Client: My nanobody covers a mostly helical surface of an Xre family transcriptional regulator from Monoglobus pectinilyticus.

The target, possibly one domain of the protein: MINKNNQQIIKTVLSEILLSKRKEYKLTQEAMAHKCHITCRSYVNLENAVSIPSTPTFINILIICDIDPGEFIKKLKNAGDYT

The starting nanobody: QVQLVESGGGLVQAGGSLKVSCAASGRTFRPYVMAWFRQAPGKEREFVSGIRFLGLADYADSVKGRFTISRDNTKNTVSLQMDSLKPEDTAVYYCAATDNSGVYDYGPEDFYYWGQGTQVTVSS

A model of the two together, with the target as the first chain:
């Protein structure tokens, strides 16, 4: 029941966290992509919930944007309860 | 398909408060971006407030500080608390939803699901 929804939830949760961080930093999407060491198109796809990052890219994003992995996991678990 | 049903509209005096709610039903609820739009007679439908799945909210400038959007994902509801109401807030308020997370300007054309609307009337 939640297989496709799990992928969409992962995309959505990361998307919203990235958008929140970019607003906090007051950056454009291009500047945020530069900060994360990925292309602007790749960043925009993440922020629009179109794609899931590779594991190395994901780890870099967590470190660079000061995202607590424990809080990320909590958000995923809570979101899964609604599917 | 998701169905959206608004409730809580009514008549209120200027300076008063009112809460409108939107219940989503139908297929399994998804992490939609939810929004309120409003349309006064003879005017275009305009964005009021939006809220993303985890609670990140946006407001039109005309309602900032007076309106508060919230969502309860366990009940599949979105609410708009409207305080310090003005006659200019008189409109039909529409609940809308989209699964397009790339909605930054809250254009009505980006929202795929709409409720029937609830009338809010603010008397002077």

Consultant: The structures and effects here come from computation, not experiment. Numbering is sequential along each chain, not by an antibody scheme. Each trial is compared with the working design, the best so far.

Client: Take L56R. In CDR2, Leu56 lies against target Glu16 and Leu19, its backbone hydrogen-bonded to Glu16.

Consultant: It is predicted to bind far worse, with no reliable pose. Arginine probably suits the nonpolar Leu19 surface poorly.

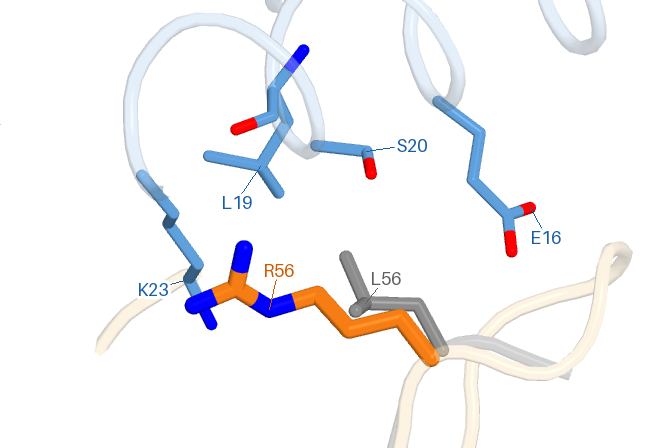
L56R overlaid on the earlier pose near Glu16, Leu19 and Lys23, with the old side chain gray, the new orange and target residues blue. Dashes in these pictures mark polar contacts in a single prediction; the text counts only contacts that most of the models share.

Client: And G102D? Gly102, in CDR3, grazes target Asn48.

Consultant: Predicted affinity decreases. Aspartate meets Asn48, but binder Ser101 loses that contact and Tyr104 stops resting against target Glu47. A side chain here may disturb the loop.

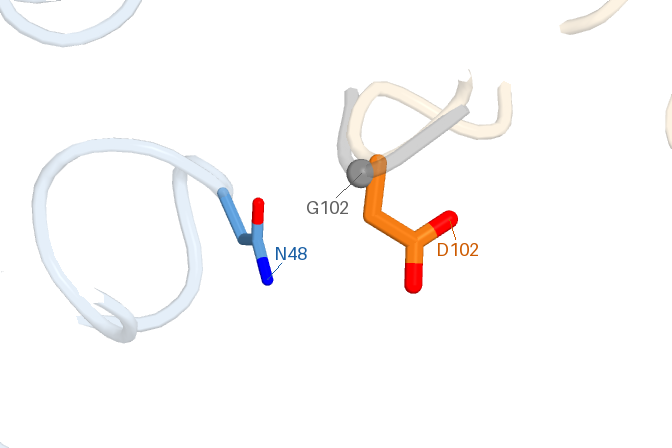
G102D beside target Asn48.

Client: In CDR1, Phe29 brushes target Tyr82 and Thr83. What does F29I do?

Consultant: It is predicted to diminish binding. Isoleucine makes no lasting contact, the pose shifts, and framework Asn73 and Thr74 leave Tyr82. The ring may support the loop's shape.

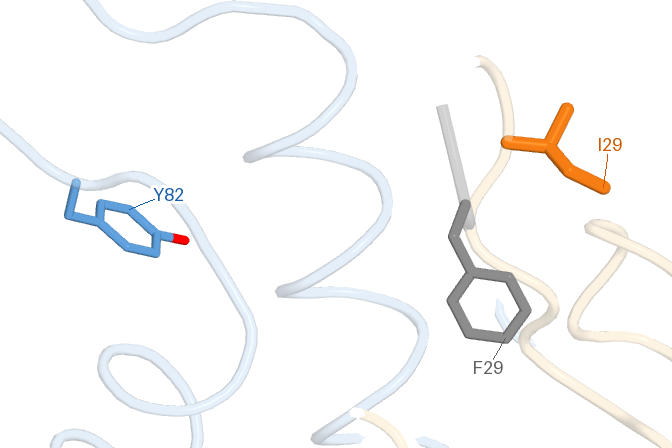
F29I near target Tyr82.

Client: What about F53Y? In CDR2, Phe53 touches target Thr12 and Ala79, and its backbone bonds to Glu16.

Consultant: This variant is predicted to bind worse. The ring keeps both neighbors, but the Glu16 bond and the framework contacts with target Tyr82 disappear. The hydroxyl may displace a closely fitted ring.

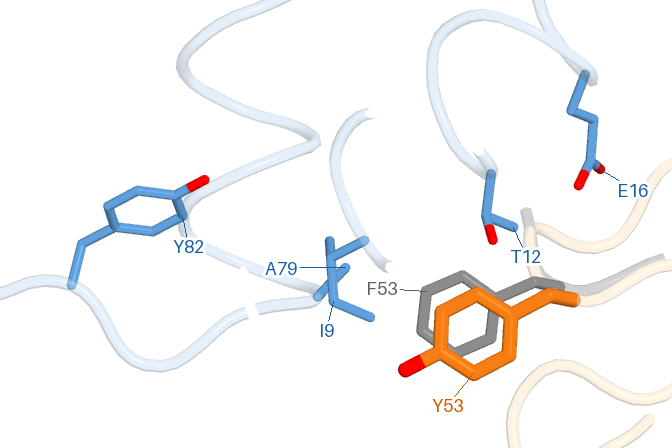
F53Y among target Thr12, Glu16, Ala79 and Tyr82.

Client: Arg52, also in CDR2, lies along target Glu16 and Leu19. How does R52K fare?

Consultant: Predicted affinity decreases. Lysine touches both, but the framework leaves target Tyr82, and binder Tyr32 replaces Pro31 at target Thr12. Positive charge alone seems insufficient.

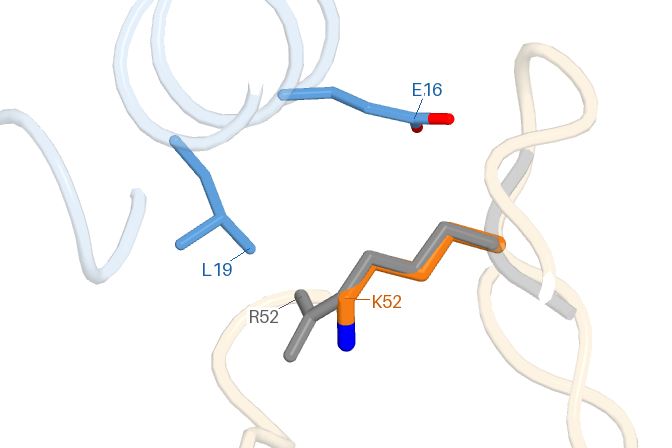
R52K with target Glu16 and Leu19.

Client: And R52Y, against those same two residues?

Consultant: The mutation is predicted to diminish binding. Tyrosine keeps both contacts, while Tyr32 again replaces Pro31 at Thr12. Arginine's shape may matter, though the contacts leave the cause unclear.

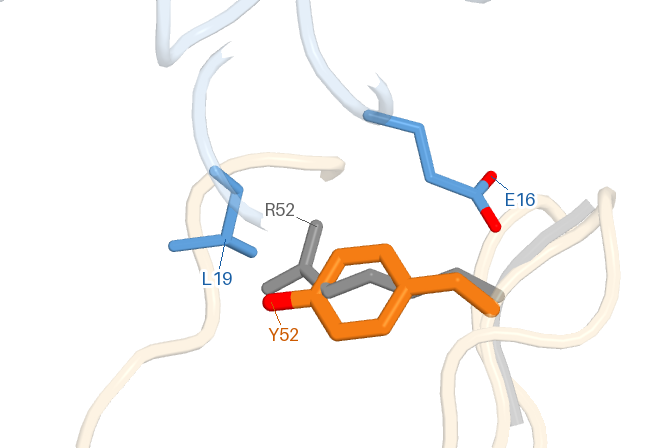
R52Y with target Glu16 and Leu19.

Client: What about R30K in CDR1, where Arg30 just reaches target Asn5?

Consultant: Predicted affinity is essentially unchanged, and arginine stays. Lysine finds no stable partner, so that glancing contact probably contributes little.

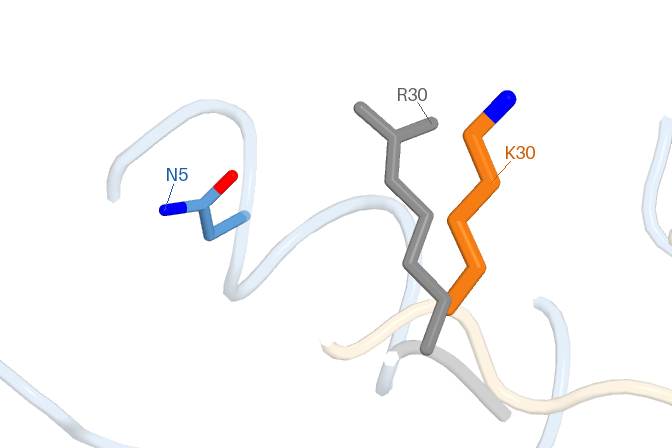
R30K near target Asn5.

Client: In CDR2, Leu54 nestles against target Val13, Glu16 and Lys75, with a backbone bond to Glu16. What happens with L54Y?

Consultant: Predicted affinity decreases sharply, and the placement becomes uncertain. The ring is probably too large for this niche.

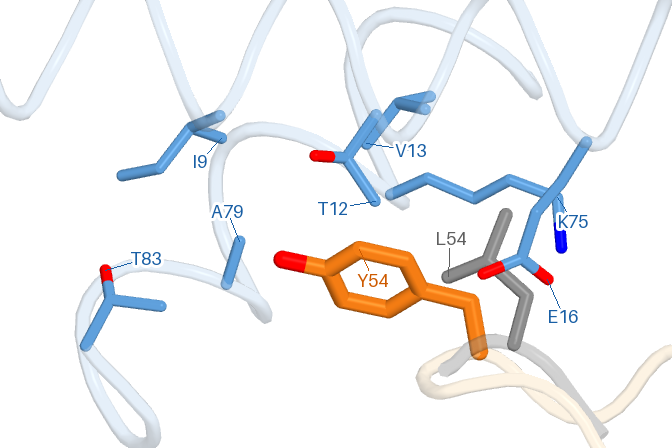
L54Y among target Val13, Glu16, Lys75 and Ala79.

Client: Does L54R behave differently, given leucine's contact with acidic Glu16?

Consultant: It too is predicted to bind far worse, without a dependable pose. It would presumably force charge against nonpolar Val13 and near Lys75.

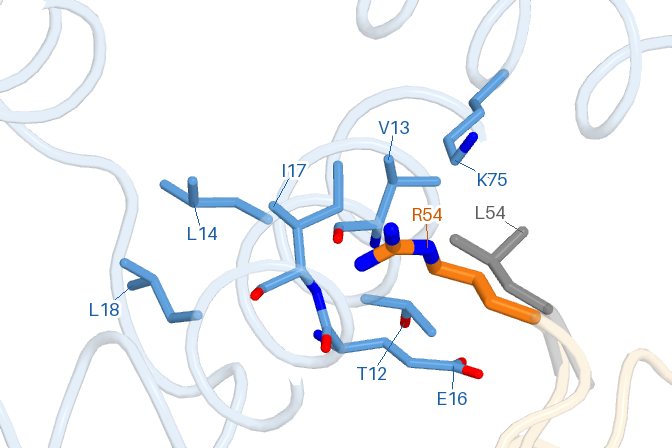
L54R overlaid on the earlier pose near target Val13, Glu16 and Lys75.

Client: And L54H, in that same niche beside Val13?

Consultant: Histidine is predicted to diminish binding greatly, and no clear pose emerges. A flat, polar ring seems a poor substitute for leucine's greasy branches.

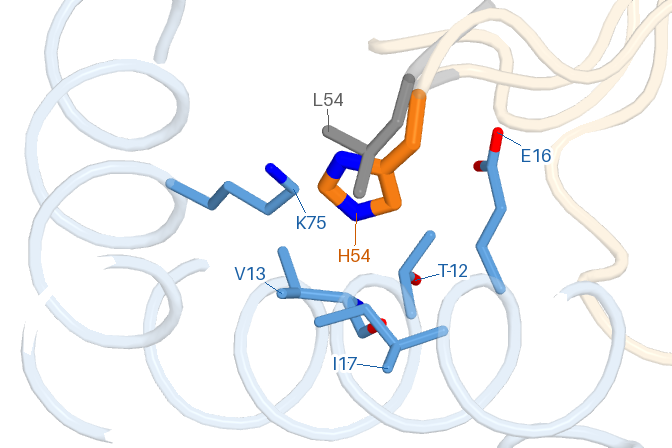
L54H overlaid on the earlier pose near target Val13, Glu16 and Lys75.

Client: Next door, the Gly55 backbone bonds to target Glu16. What of G55S?

Consultant: Predicted affinity decreases. Serine loses the bond and only skims Glu16. The turn may need a backbone shape that glycine adopts most easily.

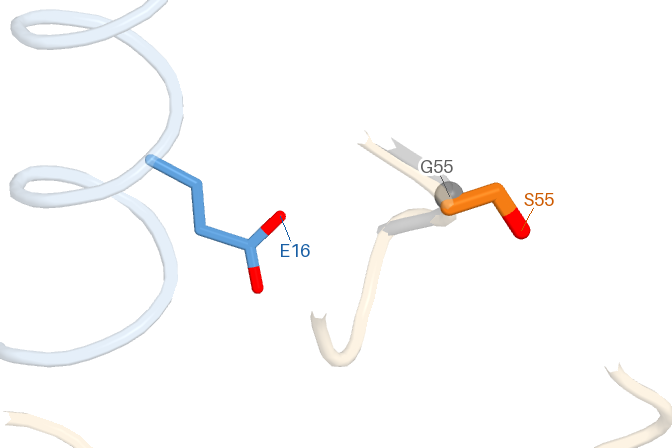
G55S beside target Glu16.

Client: What does L54W do where leucine meets Val13, Glu16 and Lys75?

Consultant: The variant is predicted to bind much worse and cannot be placed reliably. Tryptophan is hydrophobic, but likely too bulky.

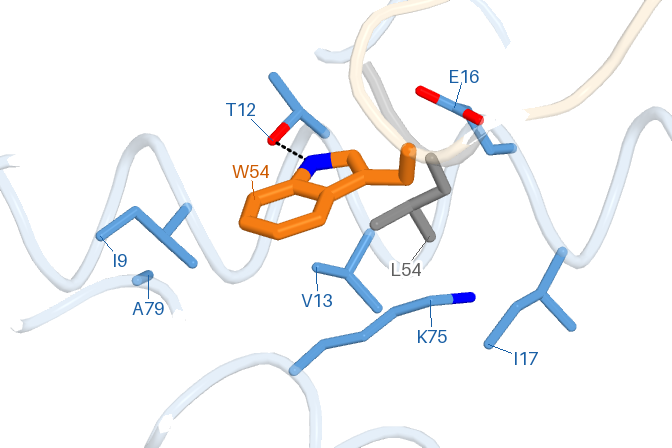
L54W among target Val13, Glu16, Ile17 and Lys75.

Client: In CDR3, Ser101 rests against target Asn48. How about S101Y?

Consultant: It is predicted to boost binding and becomes the working design. Tyrosine keeps Asn48 and adds target Thr12 and Ala49, while binder Leu56 gains target Lys23. The ring probably fills space that serine leaves open.

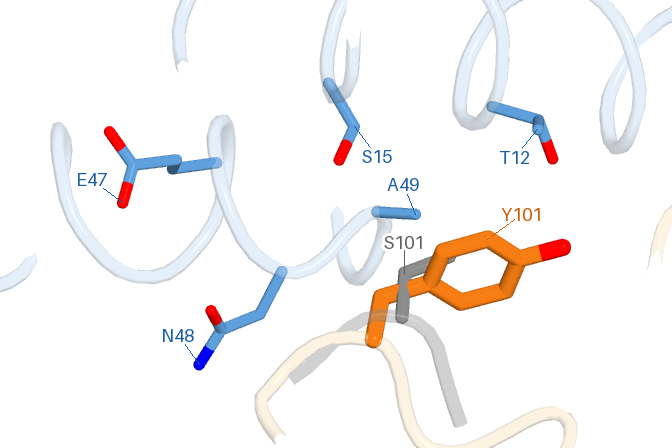
S101Y with target Thr12, Asn48 and Ala49.

Client: With Tyr101 in place, Leu54 touches target Val13 and Glu16 and keeps its backbone bond. What about L54I?

Consultant: Predicted affinity decreases. Isoleucine retains those contacts and also reaches target Ile17 and Lys75, but Leu56 loses Lys23. Branching nearer the backbone may nudge the loop, despite the extra neighbors.

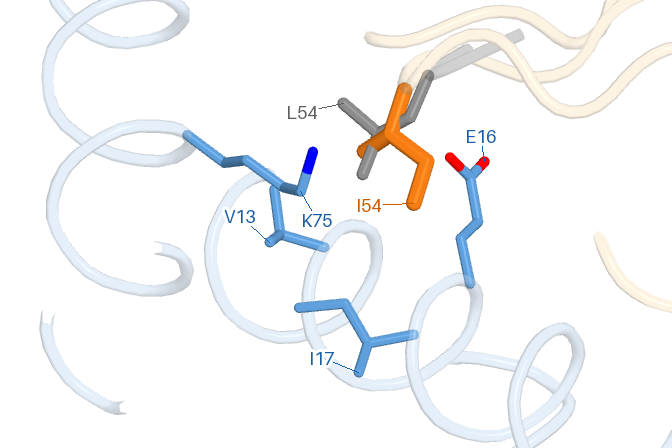
L54I among target Val13, Glu16, Ile17 and Lys75.

Client: And G102I, where glycine still only grazes target Asn48?

Consultant: It is predicted to bind far worse, with no trustworthy pose. Together with aspartate, this suggests the loop needs glycine's smallness or flexibility.

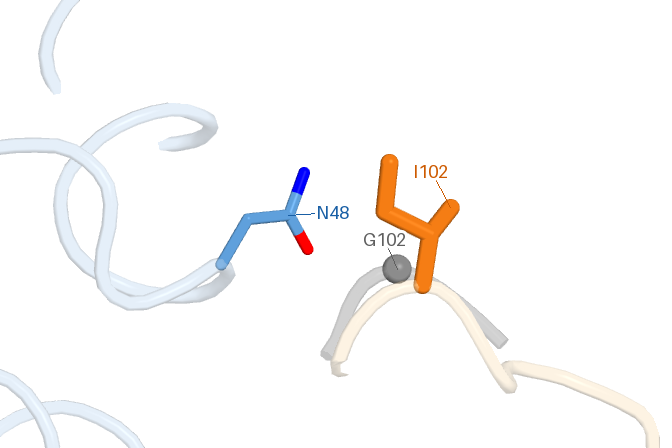
G102I near target Asn48.

Client: What does F53L do to the contacts with target Thr12, Ala79 and Glu16?

Consultant: Predicted affinity decreases steeply. Only the backbone bond to Glu16 survives, and binder Pro31 also leaves Thr12. Leucine apparently cannot span the space as phenylalanine does.

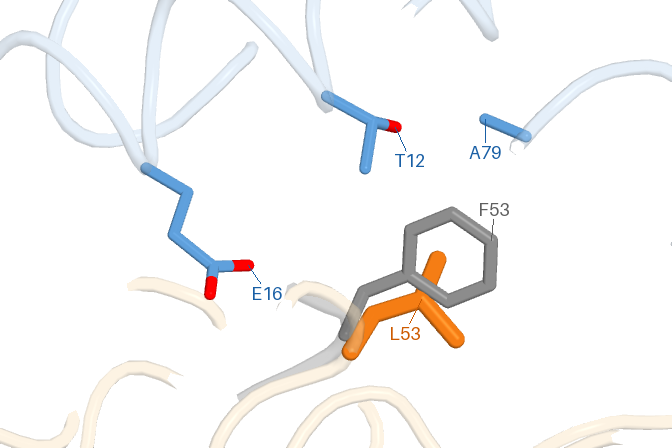
F53L with target Thr12, Glu16 and Ala79.

Client: In CDR1, Pro31 now sits against target Ile9 and Thr12. What about P31L?

Consultant: This is predicted to bind better, so it joins S101Y in the working design. Leucine keeps Thr12 and trades Ile9 for target Thr83, although binder Phe53 loses Thr12. Its longer nonpolar side chain may bridge the two threonines.

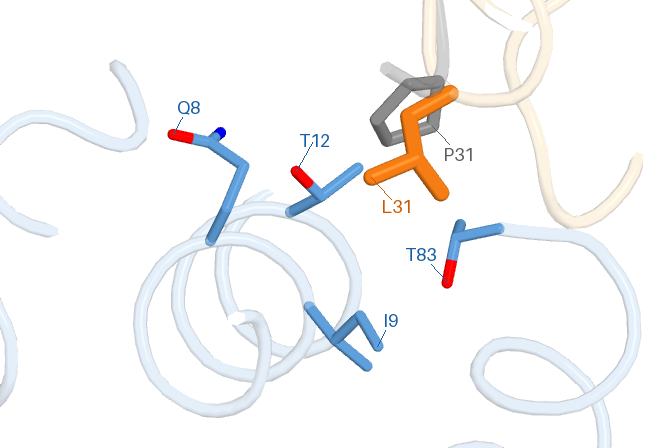
P31L among target Ile9, Thr12 and Thr83.

Client: Leu54 now contacts target Val13, Glu16, Ile17 and Lys75. How does L54A fare?

Consultant: It is predicted to diminish binding severely. The backbone bond remains, but the side-chain contacts vanish and Leu56 loses target Lys23. Alanine likely leaves the niche empty.

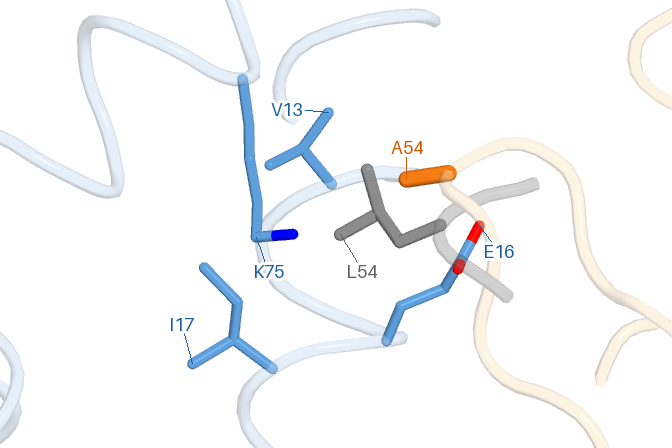
L54A with target Val13, Glu16, Ile17 and Lys75.

Client: And L54D, among those same four residues?

Consultant: Predicted affinity decreases drastically, leaving no credible pose. Aspartate would probably bury a negative charge beside acidic Glu16.

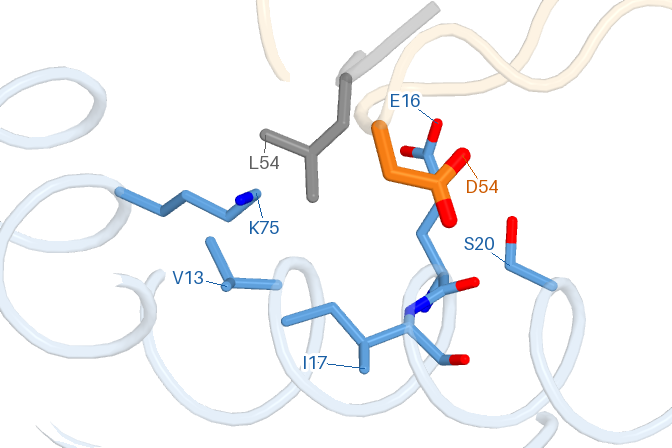
L54D overlaid on the earlier pose near target Val13, Glu16, Ile17 and Lys75.

Client: Which design is best overall?

Consultant: P31L+S101Y is predicted to bind far better than the start, with moderate confidence in its interface.

Its sequence: QVQLVESGGGLVQAGGSLKVSCAASGRTFRLYVMAWFRQAPGKEREFVSGIRFLGLADYADSVKGRFTISRDNTKNTVSLQMDSLKPEDTAVYYCAATDNYGVYDYGPEDFYYWGQGTQVTVSS

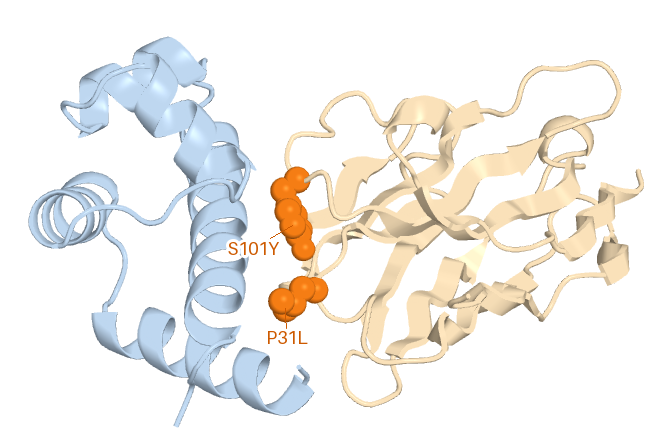
The final complex, with the target pale blue, the binder pale orange and the mutated side chains as orange spheres.

Client: So what does this target want from a binder?

Consultant: The predictions favor a CDR2 whose backbone, from Phe53 through Leu56, hydrogen-bonds to target Glu16. That loop does best with arginine at 52, phenylalanine at 53 against target Ala79, glycine at 55, and leucines at 54 and 56. Leu54 fills the niche of target Val13, Ile17 and Lys75, while Leu56 covers Leu19.

Around this core, they favor larger side chains at two binder positions: leucine at 31 against target Thr12 and Thr83, and tyrosine at 101 across Thr12, Asn48 and Ala49. Other modelled contacts go untested by mutation: binder Asp58 forms a salt bridge with Lys23, Tyr104 bonds to Gln29, Glu47 and Asn48, and Asn73 and Thr74 hold Tyr82.

The predictions argue against rings, charges, a smaller side chain or even isoleucine at binder position 54, against arginine at 56, and against replacing Phe29, Gly55 or Gly102.